The starting design was a 78-residue minibinder that laid a four-stranded sheet against the strands and a helix of its target, the antitoxin HicB.

Target sequence: MANRKTYDVTARKDGRWWFVQVPELDTVGQARSATEIEEVAREVIGLWLDAKPDSFDVALDVEIPGEARVSWERAKVLEAAARKESAEAAAYARRAVASLRAEGLTYKDAGIVLGLSPQRVQQLSKAENADALQKSA

Starting binder sequence: MEVLRTATVEKPNGSWYVIVLQKFSEEHFRVFVIKRHAPTPEVPKRYRELVVMEDLKTEEEAYALFDSLIEIAEAIKE

Predicted structure:
């Protein structure tokens, strides 16, 4: 019961070349562009193993160069924070609708109070009810 | 293992040599050369060949061989 082996491959930009490494086999290659990294890795691994380039899997870890990495990582942090804050705002909106409904306001009346359409109020009310049922299960 | 240095020597026919110097320990170094063959009518696709692999005990020997192999690769008429 043999499984296909996966080789970890790292790549980093080094001047005008991408420096490709296969740590398990202690070998390297060079690619002219990022689009060639996987092909280069498969060819070098195949050379070391005397195997077909498609007889194994590769797991690529391509390093984002320099200043781009810092900016990209900051963007991902900000995206995650924005998603979290958006989710919190949605939760508070659902609680506001639930409070108005508990006081007896119709969807239309609550919409006037909150500056929302009656359809949006209904969506928020239904989402709160669904969450409550999900958590009580 | 640490890669201390690499060099690429391109030839007019589209082939190139990749020369690699590695350190495994204070007493174990390796220099190897891979030739990436350009397509020819006989073999109409590129392929790679490991043409040199030497293990050495000192960094000085490894750098000397590395530099020598660059010179040899540069001198090859292709």

All structures and effects described here are model predictions, and none was tested by experiment.

On the binder's first strand, Val3 and Thr6 rested against target Phe19, Thr8 met target Trp17 and Gln30, and Glu10 formed a salt bridge with target Arg32. On the second, Trp16 lay against target Trp17 and Arg32, Val20 touched target Val28, and Gln22 and Phe24 met target Asp26. Binder Phe32, Ile34, Leu50 and Met53 gathered around Trp48 of the target helix. Binder Arg46 paired with that helix's Glu39 and Glu43, and binder Arg48 with Glu43, while binder Arg36 sat near the like charge of target Arg32. Each mutant was made from the best design so far and compared with it.

V52E was predicted to leave the binder holding the target about as well as before. Neither valine nor glutamate made a lasting target contact from this fourth-strand position. Elsewhere, binder Arg48 gained contact with target Val44, and binder Arg46 lost its salt bridge to target Glu39. The substitution was not kept.

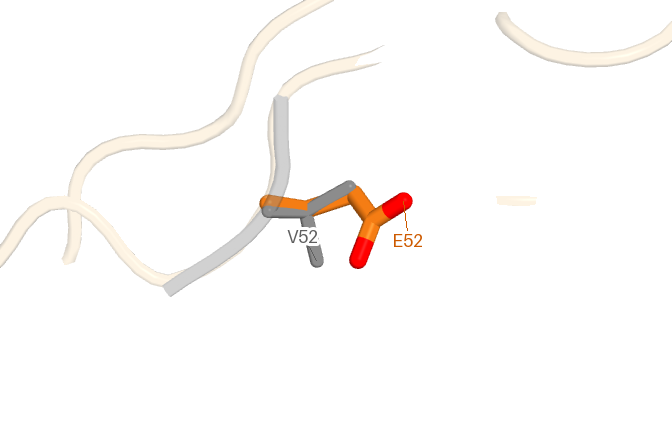
V52E, with no target residue near enough to draw; close-ups show the old side chain in gray, the new one in orange and target residues in blue. These views use one predicted model apiece and draw its polar contacts as dashes; the text follows the consensus of the predictions, so the two can differ.

Predicted binding after F24N was reduced. Binder Phe24 had leaned on target Asp26, and the mutant could not be placed on the target with confidence. Asparagine is smaller and more polar, so it may have removed a useful packing surface. Phenylalanine stayed.

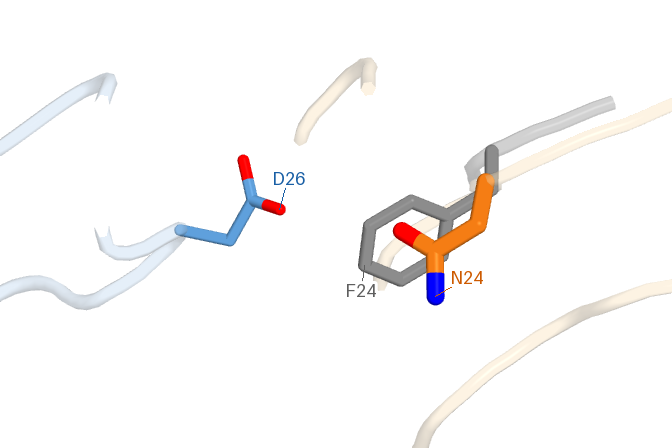
F24N beside target Asp26.

E49I was a probable impairment in the model. Binder Glu49, on the fourth strand, had only grazed target Leu47, and the mutant gave no reliable bound arrangement. So faint a contact did not explain the decline, and the substitution was dropped.

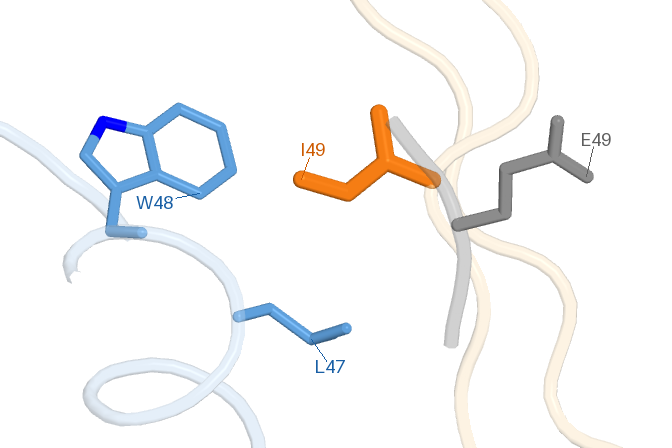
E49I with target Leu47 and Trp48.

T6V/E10F was predicted to make the binder bind worse, and was set aside. Valine removed the hydroxyl of binder Thr6 beside target Phe19, while phenylalanine removed the charge that paired binder Glu10 with target Arg32. Losing the salt bridge was a plausible cost, but the mutant's placement was uncertain and neither substitution was tried alone.

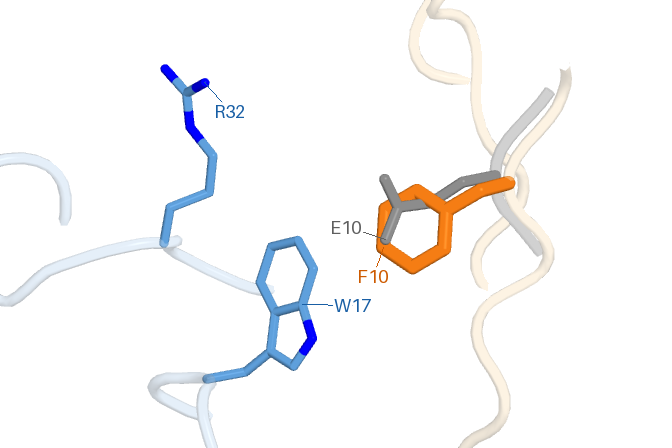
E10F with target Trp17 and Arg32.

Computed binding after E49V was greatly reduced, and no dependable complex emerged. Like isoleucine, valine put a branched hydrophobic group where binder Glu49 had brushed target Leu47. Both usually suit strands, so strand preference was a poor guide here, and the contacts again offered no explanation. Glutamate stayed.

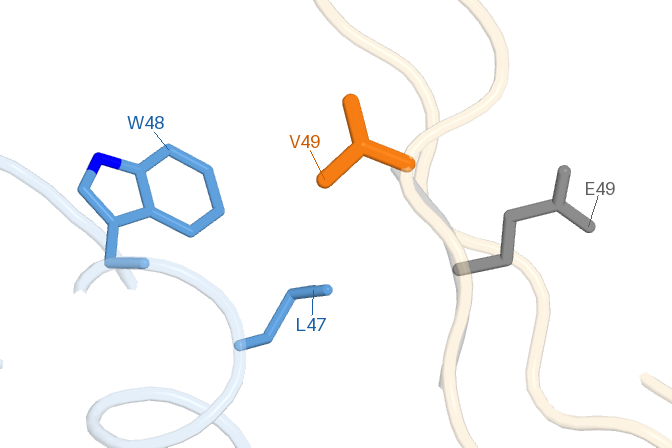
E49V laid onto the earlier design's pose, with target Leu47 and Trp48.

T6I/L50P probably impaired binding, according to the model, and was not kept. Binder Thr6 had touched target Phe19 and binder Leu50 target Trp48, but the new contacts could not be established. Proline lacks the backbone amide hydrogen used in strand pairing and may have disturbed the sheet, although its effect could not be separated from that of the isoleucine.

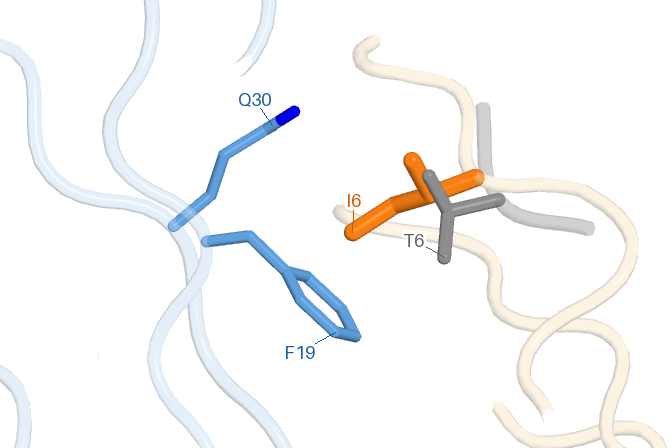
T6I with target Phe19 and Gln30.

E59K left the binder with much the same predicted affinity. This position in the binder's helix had no stable target contact with either charge, which probably explained the tolerance. The bridge from binder Arg46 to target Glu39 again vanished without evident cost. The starting design remained the best design so far.

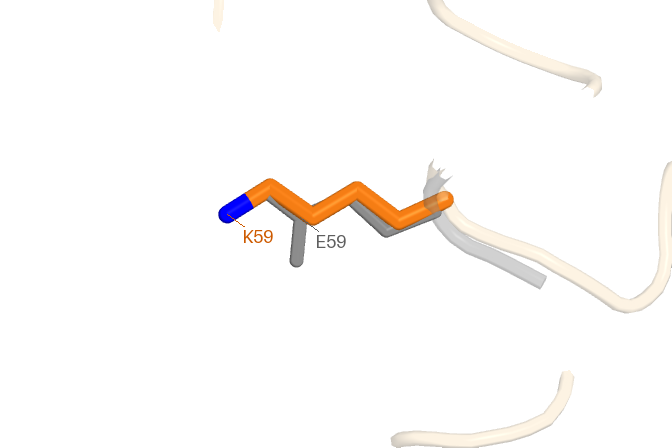
E59K, with no target residue close enough to draw.

Modelled binding after F32N/E49I fell sharply, with no trustworthy placement, and the pair was discarded. Binder Phe32, on the third strand, had pressed against target Trp48, whereas binder Glu49 hardly reached target Leu47. Because E49I alone had done less harm, putting polar asparagine into the hydrophobic cluster probably added to the damage.

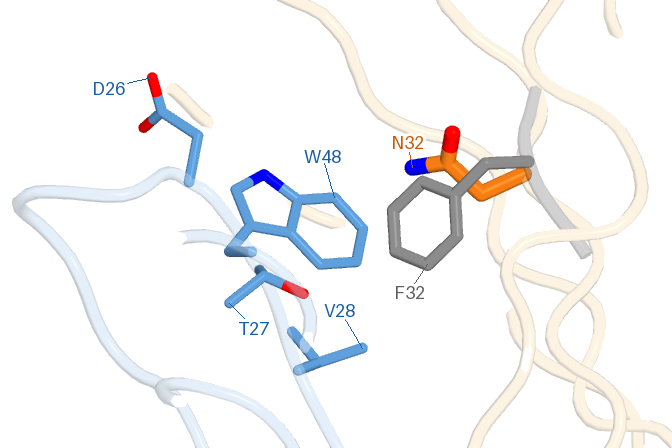
F32N laid onto the earlier design's pose, with target Asp26, Thr27, Val28 and Trp48.

V18F was a probable improvement in the model, and a large one. Binder Val18, on the second strand, had scarcely reached target Gln30, but phenylalanine lay across target Val28, Gly29 and Gln30. Glycine has no side chain, so the ring probably filled a hollow above the target strand that valine had left open. Binder Val3 also reached target Val28 and binder Arg48 gained a backbone hydrogen bond with target Glu43, while binder Arg46 lost its bridge to target Glu39. This mutant became the best design so far, and V18F was carried forward.

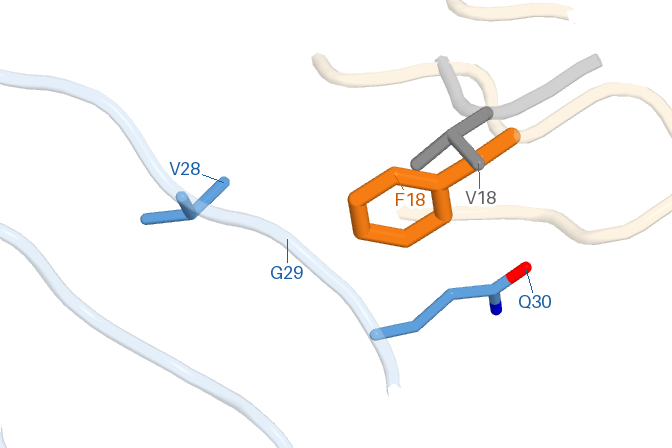
V18F with target Val28, Gly29 and Gln30.

F18K/F32E was predicted to make the binder bind far worse, and was rejected. It replaced the rings lying on the target's Val28 to Gln30 stretch and on target Trp48, and no convincing complex resulted. Charged groups are costly to take out of water, so both sites may have suffered, though their shares were unknown.

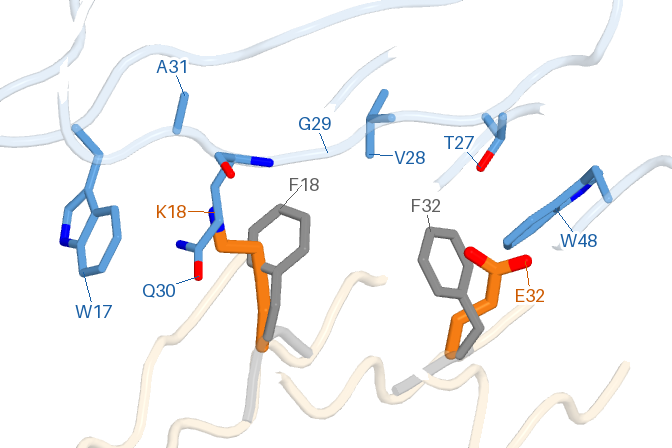
F18K/F32E laid onto the earlier design's pose, with target residues including Val28, Gly29, Gln30 and Trp48.

Predicted binding after E49G was essentially unchanged, so glutamate was retained. Glycine likewise only skimmed target Leu47, and binder Phe18 picked up contact with target Phe19. The acidic side chain thus seemed dispensable. The earlier declines may have reflected adding branched hydrophobic groups more than losing the charge, although those mutants lacked V18F.

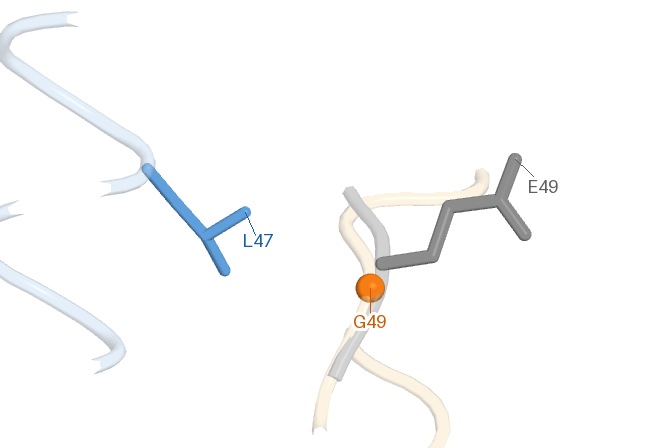
E49G beside target Leu47.

F24V was computed to be a likely impairment and was not adopted. The ring of binder Phe24 had reached target Asp26, whereas valine kept no regular target contact. Together with F24N, this suggested that the position needed reach and a broad surface, and that hydrophobicity alone was not enough.

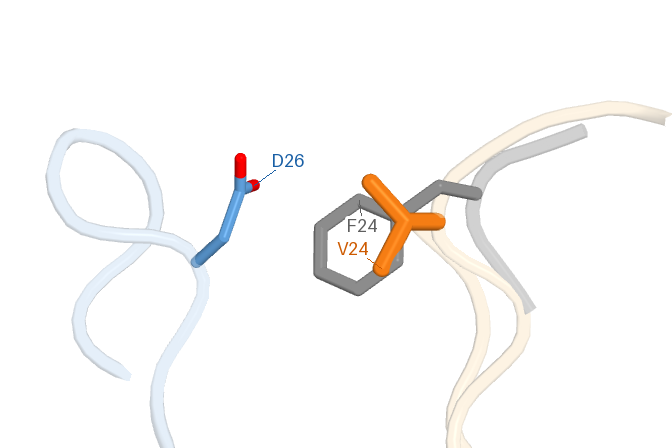
F24V beside target Asp26.

E10Q/F24W made the binder bind worse in the model and was dropped. In the best design so far, binder Glu10 bridged target Arg16 and Arg32, but neutral glutamine merely brushed target Arg16 and Trp17. Binder Trp24 still rested on target Asp26, while binder Arg48 lost its backbone hydrogen bond with target Glu43. The missing charge pairs offered a reasonable explanation, but the bulkier ring could also have contributed.

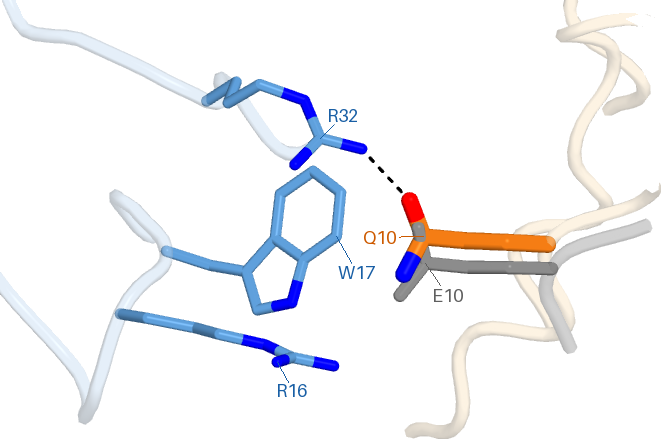
E10Q with target Arg16, Trp17 and Arg32.

Expected binding after T8Y was reduced. Binder Thr8 had touched target Trp17 and hydrogen-bonded to target Gln30; tyrosine touched both but lost the bond. Binder Glu10 also lost its bridge to target Arg16, binder Arg48 let go of target Gln30 and Val40, and binder Arg36 came near the positive target Arg32. The large ring seemed to put its hydroxyl out of position and unsettle its neighbors, and threonine stayed.

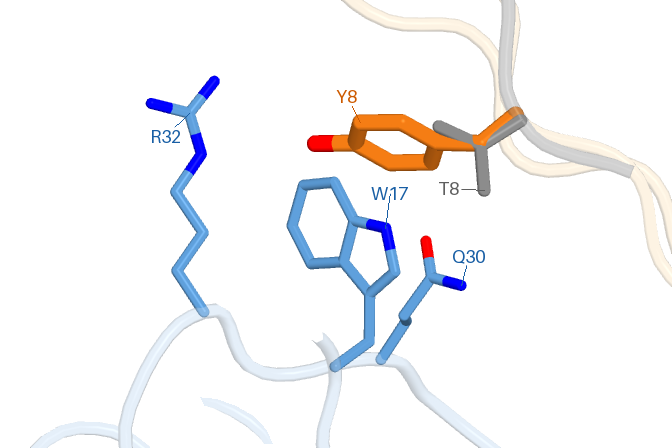
T8Y with target Trp17, Gln30 and Arg32.

F24N/F32G was a probable and severe impairment in the model, and was discarded. It stripped away the rings facing target Asp26 and Trp48, leaving the bound arrangement uncertain. F24N had already been unfavorable alone in the starting design, and glycine may have added a cavity and loosened the binder's third strand.

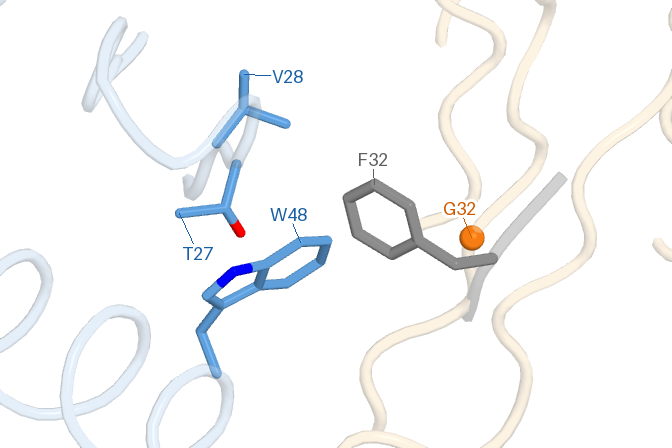
F32G with target Thr27, Val28 and Trp48.

T8N/F24I was predicted to weaken the binder's hold and was not kept. Binder Asn8 preserved the contact with target Trp17 and the hydrogen bond to target Gln30, but binder Ile24 hardly reached target Asp26. Binder Ile34 also left target Trp48, and binder Arg36 approached target Arg32. The poorer packing echoed F24V, although a cost from asparagine could not be excluded.

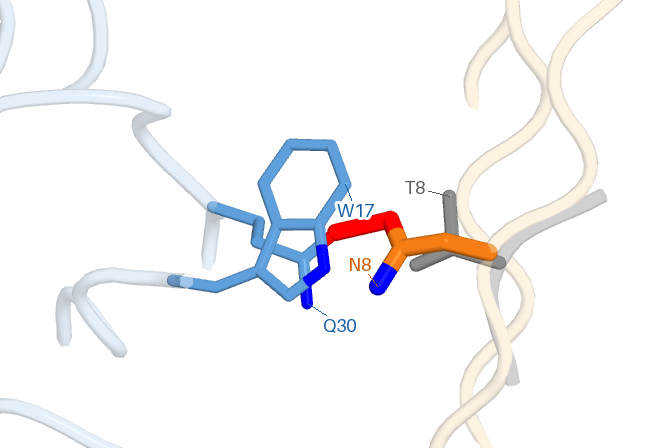
T8N with target Trp17 and Gln30.

Computed binding after F32L/R48H was about the same. Binder Leu32 still lay against target Trp48. Binder His48 gave up arginine's salt bridge to target Glu43 and its bond to the backbone of target Gln30, but hydrogen-bonded to Glu43 and lay along target Val40, Glu43 and Val44. Among other shifts, binder Arg36 paired with target Glu39. Neither the ring at binder position 32 nor the arginine at 48 seemed essential, though opposing effects could have cancelled. The pair was not carried forward.

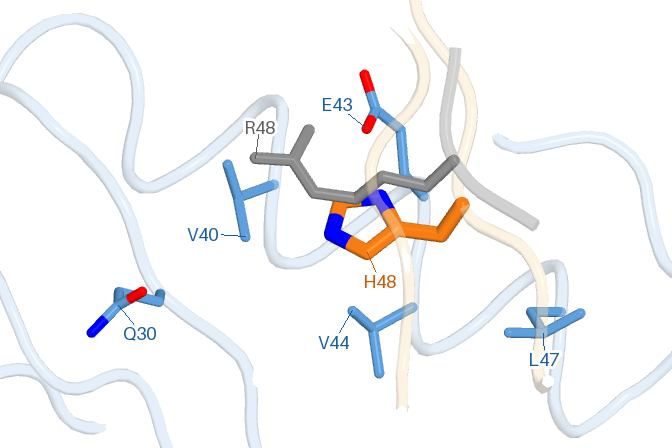
R48H with target Gln30, Val40, Glu43, Val44 and Leu47.

V3E was a likely setback for predicted binding and was rejected. Binder Val3 had nestled against target Phe19 and Val28, whereas glutamate found no lasting partner, probably because a carboxylate suited that nonpolar patch poorly. Binder Leu4 moved onto target Phe19 and binder Glu10 onto target Trp17, but binder Met1 lost target Asp26 and binder Ile34 lost target Trp48.

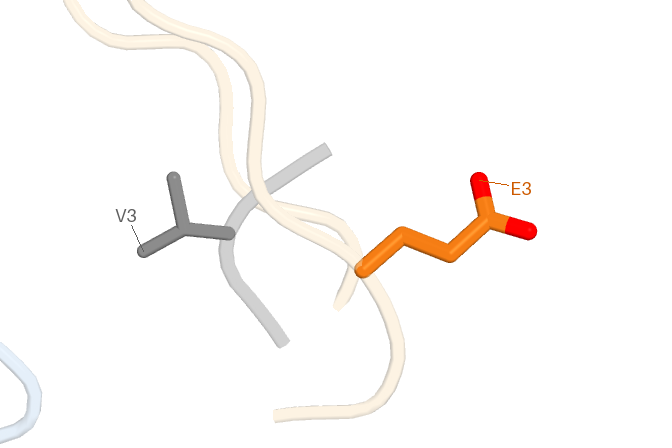
V3E, with the old binder laid onto the new pose and no target residue near enough to draw.

R36Y/R48I was predicted to make the binder bind better, and both substitutions were kept. Binder Arg36, on the third strand, had only grazed target Glu36; tyrosine hydrogen-bonded to the backbone of target Gln30 and lay against target Gln30 and Val40. Binder Arg48 had previously made that bond and the Val40 contact, along with its bridge to target Glu43. Isoleucine instead settled against Glu43, Val44 and Leu47 of the target helix. The pair seemed to divide the old arginine's work while covering more nonpolar surface, so neither could take sole credit. Binder Glu10 lost its bridge to target Arg32 but gained contact with target Trp17, binder Gly14 made a backbone hydrogen bond with target Arg32, and binder Phe18 reached target Phe19.

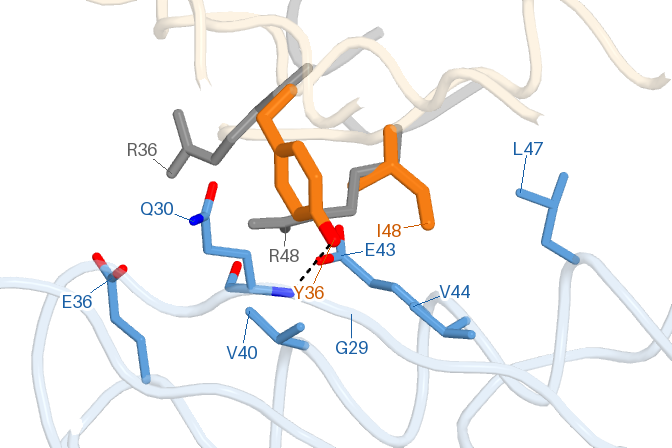
R36Y/R48I with target residues including Gln30, Glu36, Val40, Glu43, Val44 and Leu47.

The best design overall was V18F/R36Y/R48I, which had a confidently modelled interface and was predicted to bind far better than the starting design.

Final binder sequence: MEVLRTATVEKPNGSWYFIVLQKFSEEHFRVFVIKYHAPTPEVPKRYIELVVMEDLKTEEEAYALFDSLIEIAEAIKE

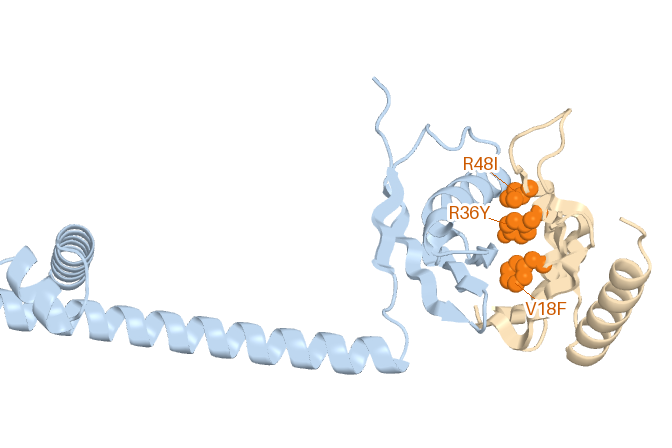
The whole final complex, with the target in pale blue, the binder in pale orange and the side chains of V18F/R36Y/R48I as orange spheres.

Taken together, the predictions favored a binder sheet that covered both the target's strands and the nonpolar face of its helix. The clearest preference was for phenylalanine at binder position 18, over target Val28 to Gln30. Along the same strands, they favored hydrophobic Val3 against target Phe19, compact, hydrogen-bonding Thr8 at target Gln30, and the ring of Phe24 at target Asp26. An acid at binder position 10, near target Arg16 and Arg32, also seemed useful, though it was never changed alone.

On the target helix, the predictions favored binder Tyr36 and Ile48 as a pair, with binder Phe32, Ile34, Leu50 and Met53 forming a hydrophobic cluster around target Trp48; leucine appeared acceptable at position 32. They disfavored a negative charge at binder position 3, a bulky ring at 8, smaller side chains at 24, and valine or isoleucine at 49. On the weaker evidence of double mutants, they also disfavored lysine at 18, proline at 50, and a polar residue or glycine at 32.